The starting design was a 64-residue minibinder that laid one helix and part of a sheet against its target, the ascorbate-specific PTS system EIIA component from Lacrimispora.

Target sequence: MSIINEKCIALRLDASDAQEGIVKAGQVLLQEGYIRQEYIDAMLKNFEKNGPYFAIAPGFAMPHARPEDGVIQSGISLITLKTPVPFGSSNDPVKLIMALATSSDNEHLEFMTKIAGILGKEQVIERLYQCMTADEAMSIINND

Starting binder: GVKLLSKEEEDDDDSGDFYVEMTFEVNDEIFEMELYSENPDDKSRRRRYDLGYNLVRYFAIYYR

This is the structural model for those sequences.
């Protein structure tokens, strides 16, 4: 089973800063019924409190919050940004954002295991960034 | 909580493959994770090493 719903992929979006990028990645999950609005608020608070630790690879960030912060069902979104933005990380600028919502701490680790496997593939961040359709992105994510 | 139990890095000199293995204890359960690159160049190898380090820091913050 794919870890991402193709409706949770939104490519070539505009964002003026990291906060707008986080909001837009979260709005994709909100619109598809994965989270409540409070989860987006919690992701922003997590970023403010803990800094950009979730910018874990060049150009790539995984904003998230806690299971109790408004997760309806587990899932991820993927967005790309027309113009990369700084998060304040050594991995800046960020151009690919994957918001992660999980219903438990154990499930968070399971999702991260799959995502780390995907990130291990050659040039995967750039390949995803160049996608023009959700189907292209789905093919790359599912062919790990 | 969460506890990092091990982090191991390995090069396969013959194939050029590189991986980092991490083992976590999450609420008394064991989880294993692997970052793997098939025959990476030097730039890809550094990227995967850095990702492993970033994931250790990520989990230290998320599961504290």
């Amino acid at each position: 089973m794919s870890i991402i719903n193709e409706k949770c992929i939104a490519l070539r979006l505009d964002a003026s800063d990291a906060q707008e990028g986080i909001v837009k990645a979260g709005q994709v999950l909100l619109q598809e019924g994965y989270i409540r609005q409070e989860y987006i608020d919690a992701m922003l608070k997590n970023f403010e409190k803990n800094g950009p630790y979730f910018a874990i690879a060049p150009g790539f960030a995984m904003p998230h919050a806690r299971p109790e912060d408004g997760v309806i069902q587990s899932g991820i979104s993927l967005i790309t940004l027309k113009t990369p933005v700084p998060f304040g990380s050594s991995n800046d600028p960020v151009k690919l954002i994957m918001a992660l919502a999980t219903s438990s701490d154990n499930e968070h680790l399971e999702f991260m295991t799959k995502i780390a496997g995907i990130l291990g593939k050659e040039q995967v961040i750039e390949r995803l960034y160049q996608c023009m359709t959700a189907d292209e992105a789905m093919s790359i994510i599912n062919n790990d | 909580g969460v506890k990092l139990l091990s982090k191991e890095e390995e090069d396969d000199d013959d194939s050029g493959d590189f991986y980092v293995e991490m083992t976590f204890e999450v609420n008394d359960e064991i989880f294993e994770m692997e970052l793997y690159s098939e025959n990476p160049d030097d730039k890809s190898r550094r990227r995967r090493y850095d990702l492993g380090y970033n994931l250790v820091r990520y989990f230290a913050i998320y599961y504290r």

From the binder's helix, L51 touched target I56 and L119, while Y58 and Y62 met target H64 and H108. From its strands, V26, F31, M33 and L35 covered a largely nonpolar patch around target L109, M112 and A116. All structures and binding effects here were computed, not measured, and may be mistaken.

Each design was built on the best one so far, called the template, and compared with it. Residues belong to the binder unless marked as the target's.

## Design 1: M33I, R47E, Y58L

Strand residue M33 had touched target M112, T113 and A116. On the helix, R47 had grazed target E122, and Y58 had hydrogen-bonded to target H64 and H108 amid aromatic and aliphatic neighbours.

The predicted interface was better, and this became the template. I33 only brushed target A116, E47 met target P58, and L58 lay against target Y53, F54 and H64. No mutation could be credited alone, but the tyrosine's hydrogen bonds appeared dispensable.

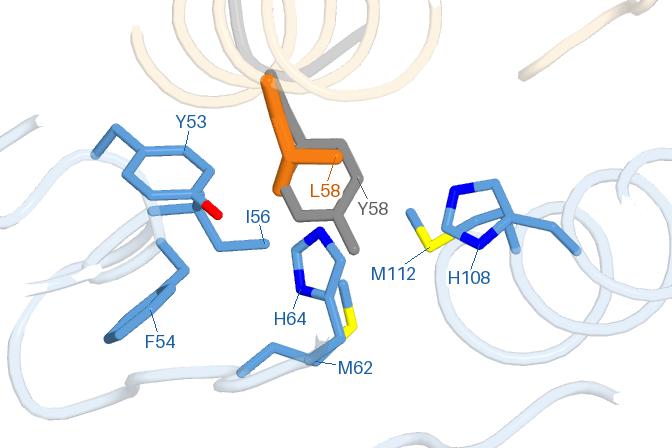
Y58L among target Y53, F54, H64 and H108, with the old side chain gray, the new one orange and target residues blue. In every panel, a dashed line is a polar contact in that particular model; some don't hold up in repeat predictions, and the text doesn't count them.

## Design 2: F31Y, E32T, R48K

In the sheet, F31 had rested on target L109 and T113, with E32 skimming the latter. Helix residue R48 had hydrogen-bonded to the backbone of target L119.

The target was predicted to be held about as tightly, so the template stayed. Y31 hydrogen-bonded to target N106, T32 remained peripheral, and K48 traded its backbone bond for contact with target G120. Gains and losses may have cancelled.

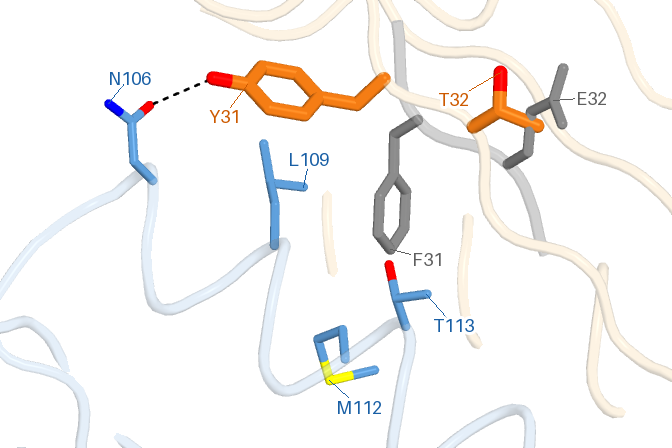
F31Y and E32T beside target N106, L109 and T113.

## Design 3: F31Y

Alone, this mutation added a hydroxyl to the ring lying on target L109 and T113.

It was expected to leave binding much as it was, and was not kept. Y31 still touched target L109 but formed no hydrogen bond, suggesting the hydroxyl offered little here.

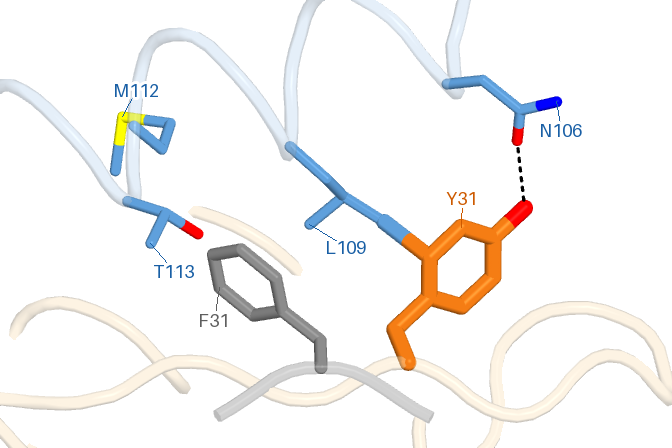
F31Y near target N106, L109, M112 and T113.

## Design 4: L35G, I61A, Y63F

Strand residue L35 had touched target A116. Near the helix's end, I61 had met target N50 and Y53, and Y63 had covered target D105, H108 and L109.

This binder was predicted to stick far worse than the template and was dropped. It could not be placed reliably on the target. Trimming two nonpolar side chains probably cost packing, and glycine may have loosened the strand.

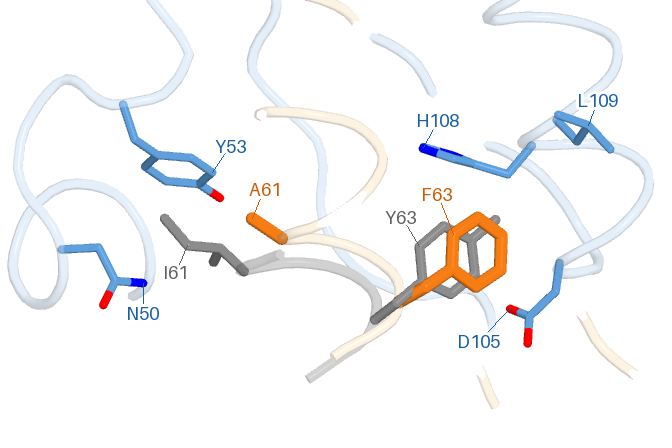
Y63F and I61A with target N50, Y53, D105, H108 and L109.

## Design 5: Y36P

Y36, late in the third strand, had made only glancing contact with target G120 and K121.

Modelled binding was greatly improved, and the design became the template. P36 settled on target G117, E38 gained a backbone-to-backbone hydrogen bond with target G120, and I33 reached target M112 and T113, although Y62 lost its hydrogen bond to target D105. Compact, rigid proline plausibly let the strand and following loop sit closer to the target's glycines.

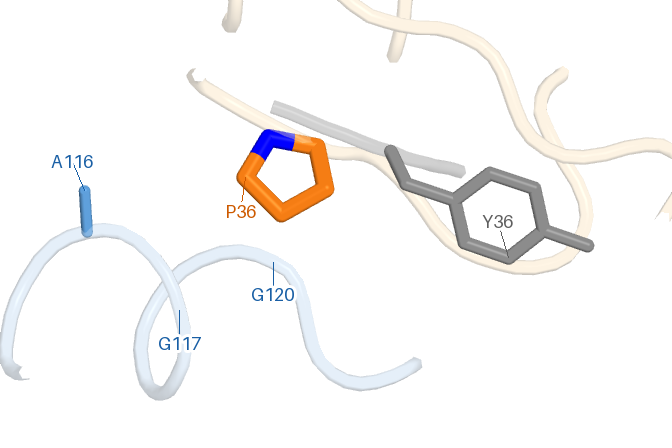
Y36P against target A116, G117 and G120.

## Design 6: F31Y, R48Q, Y63D

F31 had touched target L109, R48 had bonded to the backbone of target L119, and Y63 had lain across target D105, H108 and L109.

The computed interface was far worse, with no dependable pose, and the template stood. D63 was a likely culprit, since it replaced an aromatic ring with a negative charge near target D105, but it was not tested alone.

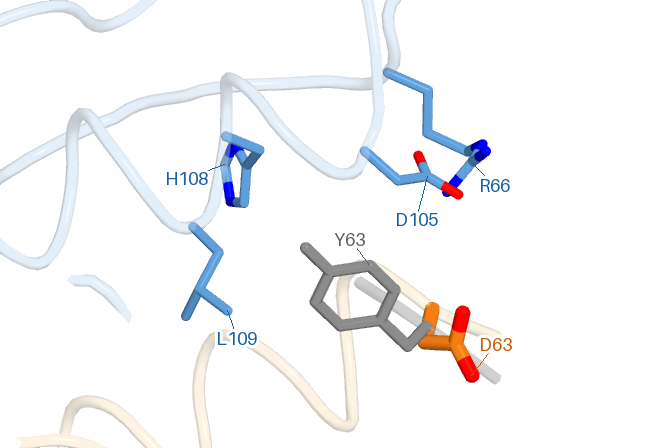
Y63D beside target R66, D105, H108 and L109.

## Design 7: N39F, N54V, Y62K

Loop residue N39 had hydrogen-bonded to target E122, and helix residue N54 to the backbone of target I56. Y62 had nestled among target H64, R66, D105 and H108.

The predicted hold on the target was far weaker, and the design was discarded. Its placement was uncertain. Losing two hydrogen-bonding amides could have hurt, as could exchanging a well-packed ring for a positive charge near target R66.

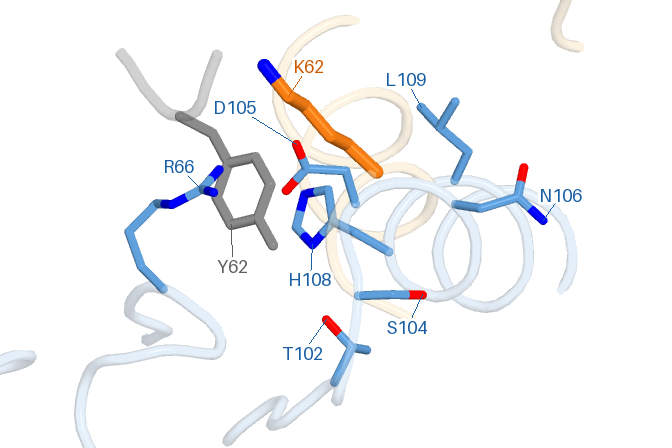
Y62K laid onto the earlier design's pose, near target R66, D105 and H108.

## Design 8: S37T, Y63F

Strand residue S37 had grazed target G120. Y63 had covered target D105, H108 and L109 while hydrogen-bonding to the backbone of the first.

The pair was expected to improve binding and entered the template. T37 still only grazed target G120, and F63 kept the ring contacts without the bond. The ring therefore seemed sufficient, and threonine may have steadied the strand, but the contacts did not explain the gain.

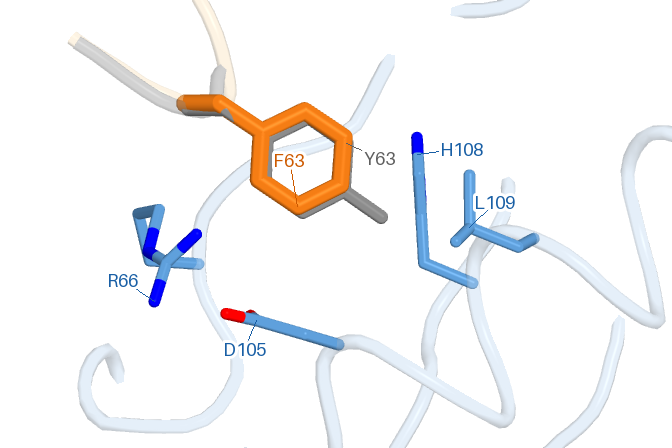
Y63F with target D105, H108 and L109.

## Design 9: N27K, L55I, R64Q

Loop residue N27 had lightly touched target D105, and helix residue L55 had brushed target I56 and M112. Terminal R64 had no lasting partner.

The binder was predicted to stick less well and was set aside. K27 formed a salt bridge with target D105 and I55 leaned on target M112, but Y62 lost contact with target H64. That disturbance may have outweighed the additions.

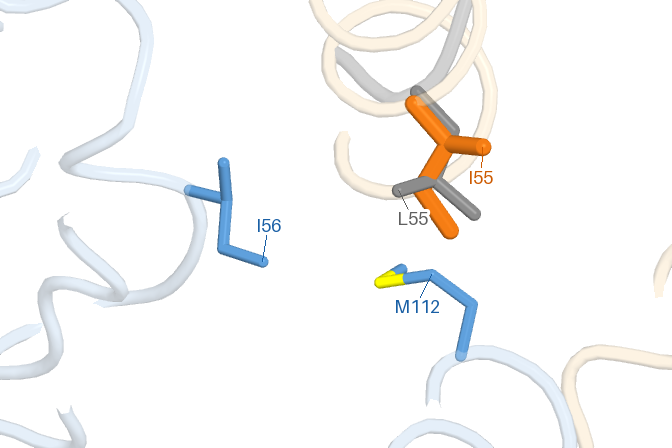
L55I near target I56 and M112.

## Design 10: L35E, L51I

L35 had just reached target A116 from the strand, while L51 had pressed against target I56 and L119 from the helix.

Predicted binding was sharply diminished, no trustworthy pose emerged, and neither mutation was kept. Glutamate may have been costly beside a nonpolar surface, and isoleucine, which branches nearer the backbone, may have fitted poorly in leucine's place.

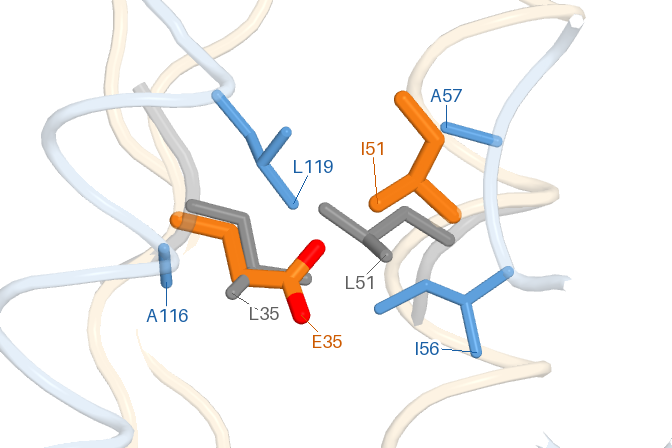
L51I and L35E with target I56, A116 and L119.

## Design 11: L35M, N39K, R48K

L35 had skimmed target A116, while N39 and R48 had hydrogen-bonded to target E122 and the backbone of target L119, respectively.

The modelled interface was far worse, leaving the template unchanged. M35 made fuller contact with target A116, but neither lysine kept its predecessor's bond, and I33 and P36 lost their earlier contacts. Because R48K had been tolerated in design 2, N39K looked the likelier cause.

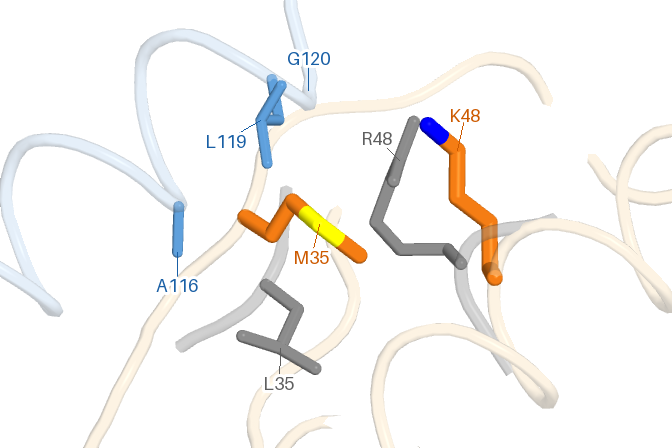
R48K and L35M near target A116, L119 and G120.

## Design 12: N39K

This design changed only the loop asparagine that had touched and hydrogen-bonded to target E122.

The target was predicted to be held far more weakly, and the mutation was rejected. K39 found no steady partner despite its complementary charge, and E38 lost its backbone bond to target G120. Asparagine apparently helped seat the whole loop, and its loss could have accounted for design 11.

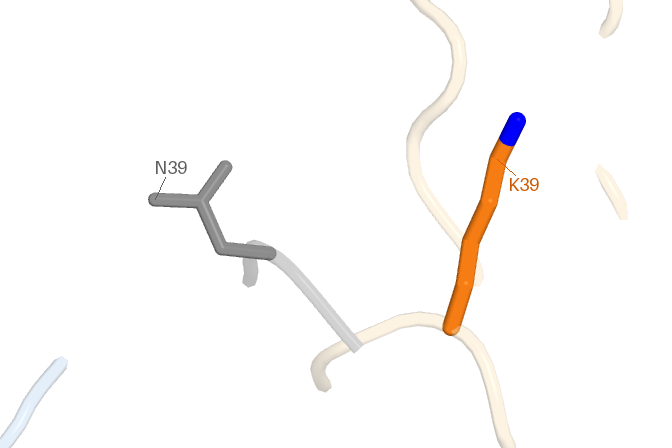
N39K, with the old binder laid onto the new pose and no target residue close enough to draw.

## Design 13: I33F, E34D, E38D

In the strand, I33 had touched target M112 and T113, and E34 had grazed target A116. Loop residue E38 had hydrogen-bonded to the backbones of target G120 and E122.

The mutations were expected to weaken binding greatly and were left out. F33 additionally reached target L109, but D34 lost contact and D38 made neither bond. Shortening the loop's acid, or wedging a larger ring beneath the strand, may have unseated the loop.

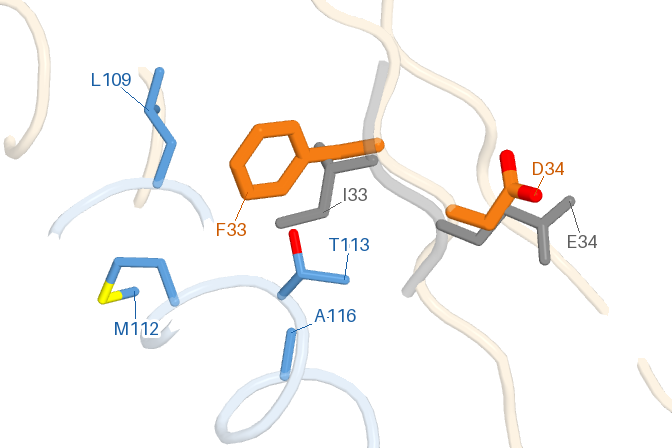
I33F and E34D beside target L109, M112, T113 and A116.

## Design 14: F31Y

F31 had rested on target L109 in a template that, since design 3, had acquired P36, T37 and F63.

This time the tyrosine variant was predicted to stick far worse, so F31 stayed. Y31 hydrogen-bonded to target N106, but V26 lost target L109 and I33 lost target M112. Accommodating the hydroxyl may have shifted the now closer-fitting sheet, a reminder that a mutation's effect can depend on its background.

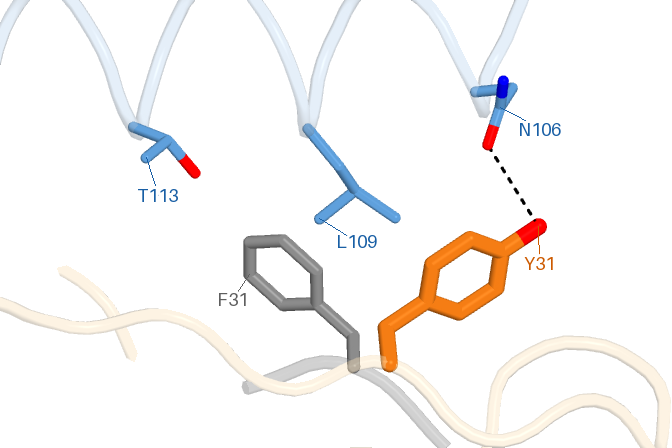
F31Y with target N106, L109 and T113.

## Design 15: F59E

Helix residue F59 had set its ring against target L109 and M112.

Computed binding was much diminished, and phenylalanine was retained. E59 hydrogen-bonded to target H108 but gave up both nonpolar contacts. That bond probably could not repay the lost packing and the cost of pulling a carboxylate out of water.

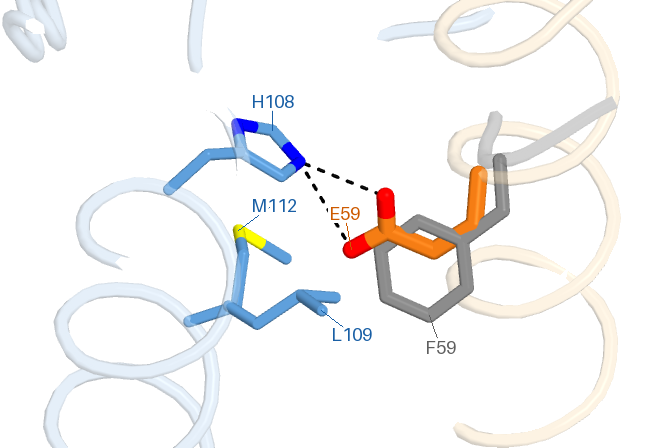
F59E among target H108, L109 and M112.

## Design 16: N27K, N39K, L55I

N27 had brushed target D105, N39 had hydrogen-bonded to target E122, and L55 had skimmed target I56 and M112.

The predicted interface was far worse, and nothing was carried forward. K27 and K39 formed salt bridges with target D105 and E122, respectively, and I55 met target M112. As in design 12, however, P36 left target G117 and E38 lost its bond to target G120. Charge pairing seemed a poor substitute for that close fit.

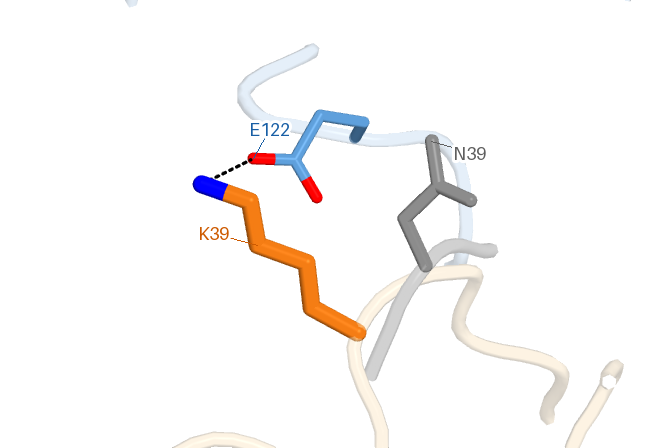
N39K beside target E122.

## Design 17: N27G, I61V, F63M

N27 had grazed target D105, I61 had touched target N50 and Y53, and F63 had spanned target D105, H108 and L109.

The modelled grip was far weaker, so the template remained. G27 made no steady contact and V61 kept its partners, while M63 retained only target D105. V26 and I33 also lost packing. Removing the ring was a plausible cause, though not an isolated one.

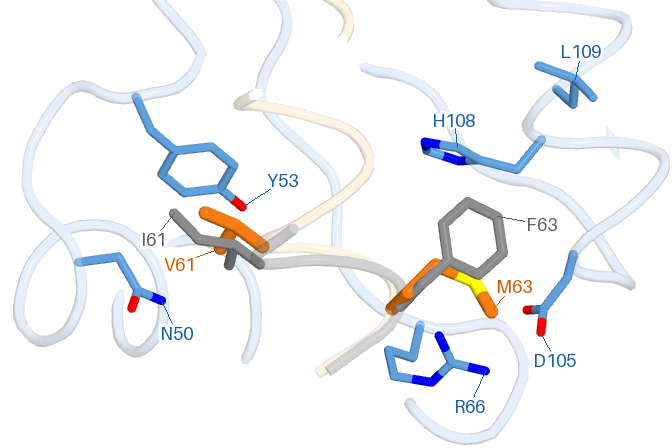
F63M and I61V with target N50, Y53, D105, H108 and L109.

## Design 18: G52M

G52 had sat in the helix without lasting target contact.

The mutation was expected to weaken binding severely and was not adopted. M52 had no steady target partner either, so the contacts offered no explanation. A large side chain might have crowded the binder's own core.

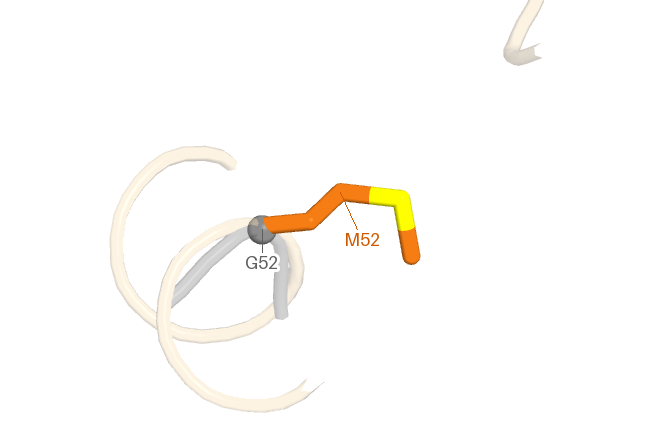
G52M, with no target residue near enough to draw.

## Design 19: F31D, P36V

Along the third strand, F31 had covered target L109 and P36 had rested on target G117.

This binder was predicted to stick far worse, lacked a reliable pose and was dropped. Aspartate probably suited the target's leucine poorly, and valine may have undone the backbone shape set by proline.

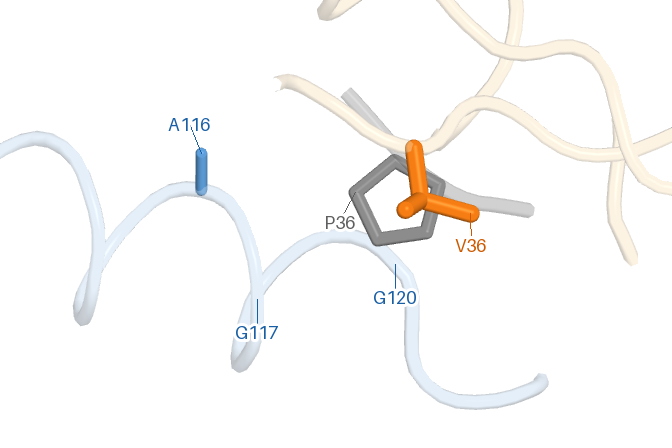
P36V laid onto the earlier design's pose, beside target A116, G117 and G120.

## What the predictions favored

Design 8 was the best overall, carrying M33I, Y36P, S37T, R47E, Y58L and Y63F. Its interface was confidently modelled, and its predicted binding was far better than that of the starting design.

Final binder: GVKLLSKEEEDDDDSGDFYVEMTFEVNDEIFEIELPTENPDDKSRRERYDLGYNLVRLFAIYFR

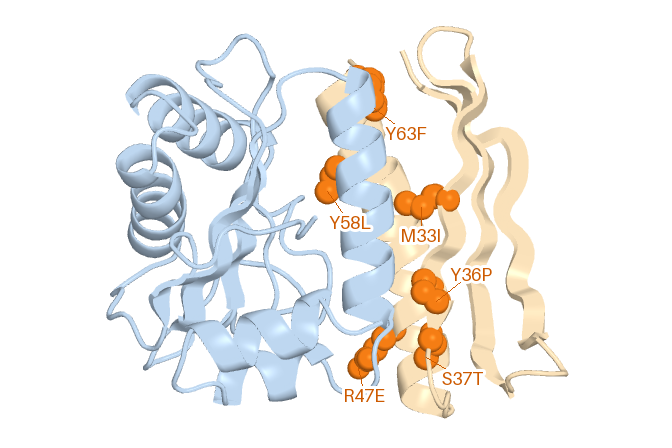
The final complex, with the target pale blue, the binder pale orange and side chains that differ from the start as orange spheres.

The predictions favored nonpolar cover over target L109, M112 and T113, supplied by V26, F31, I33 and F59, and aromatic rings at positions 62 and 63 around target D105 and H108. Along the helix, L51 and the hydrogen-bonding N54 met target I56, while aliphatic L58 and I61 met target Y53. Several of these positions changed only in combination, or never, so their individual needs remained uncertain.

Near target G117 to E122, the predictions preferred a close backbone fit, with proline at 36, the backbone contacts of E38 and asparagine at 39. They disfavored acids in place of nonpolar contacts, lysine at 39, methionine in place of G52 and, on the final template, tyrosine at 31. New hydrogen bonds and salt bridges were best avoided when they came at the cost of existing packing.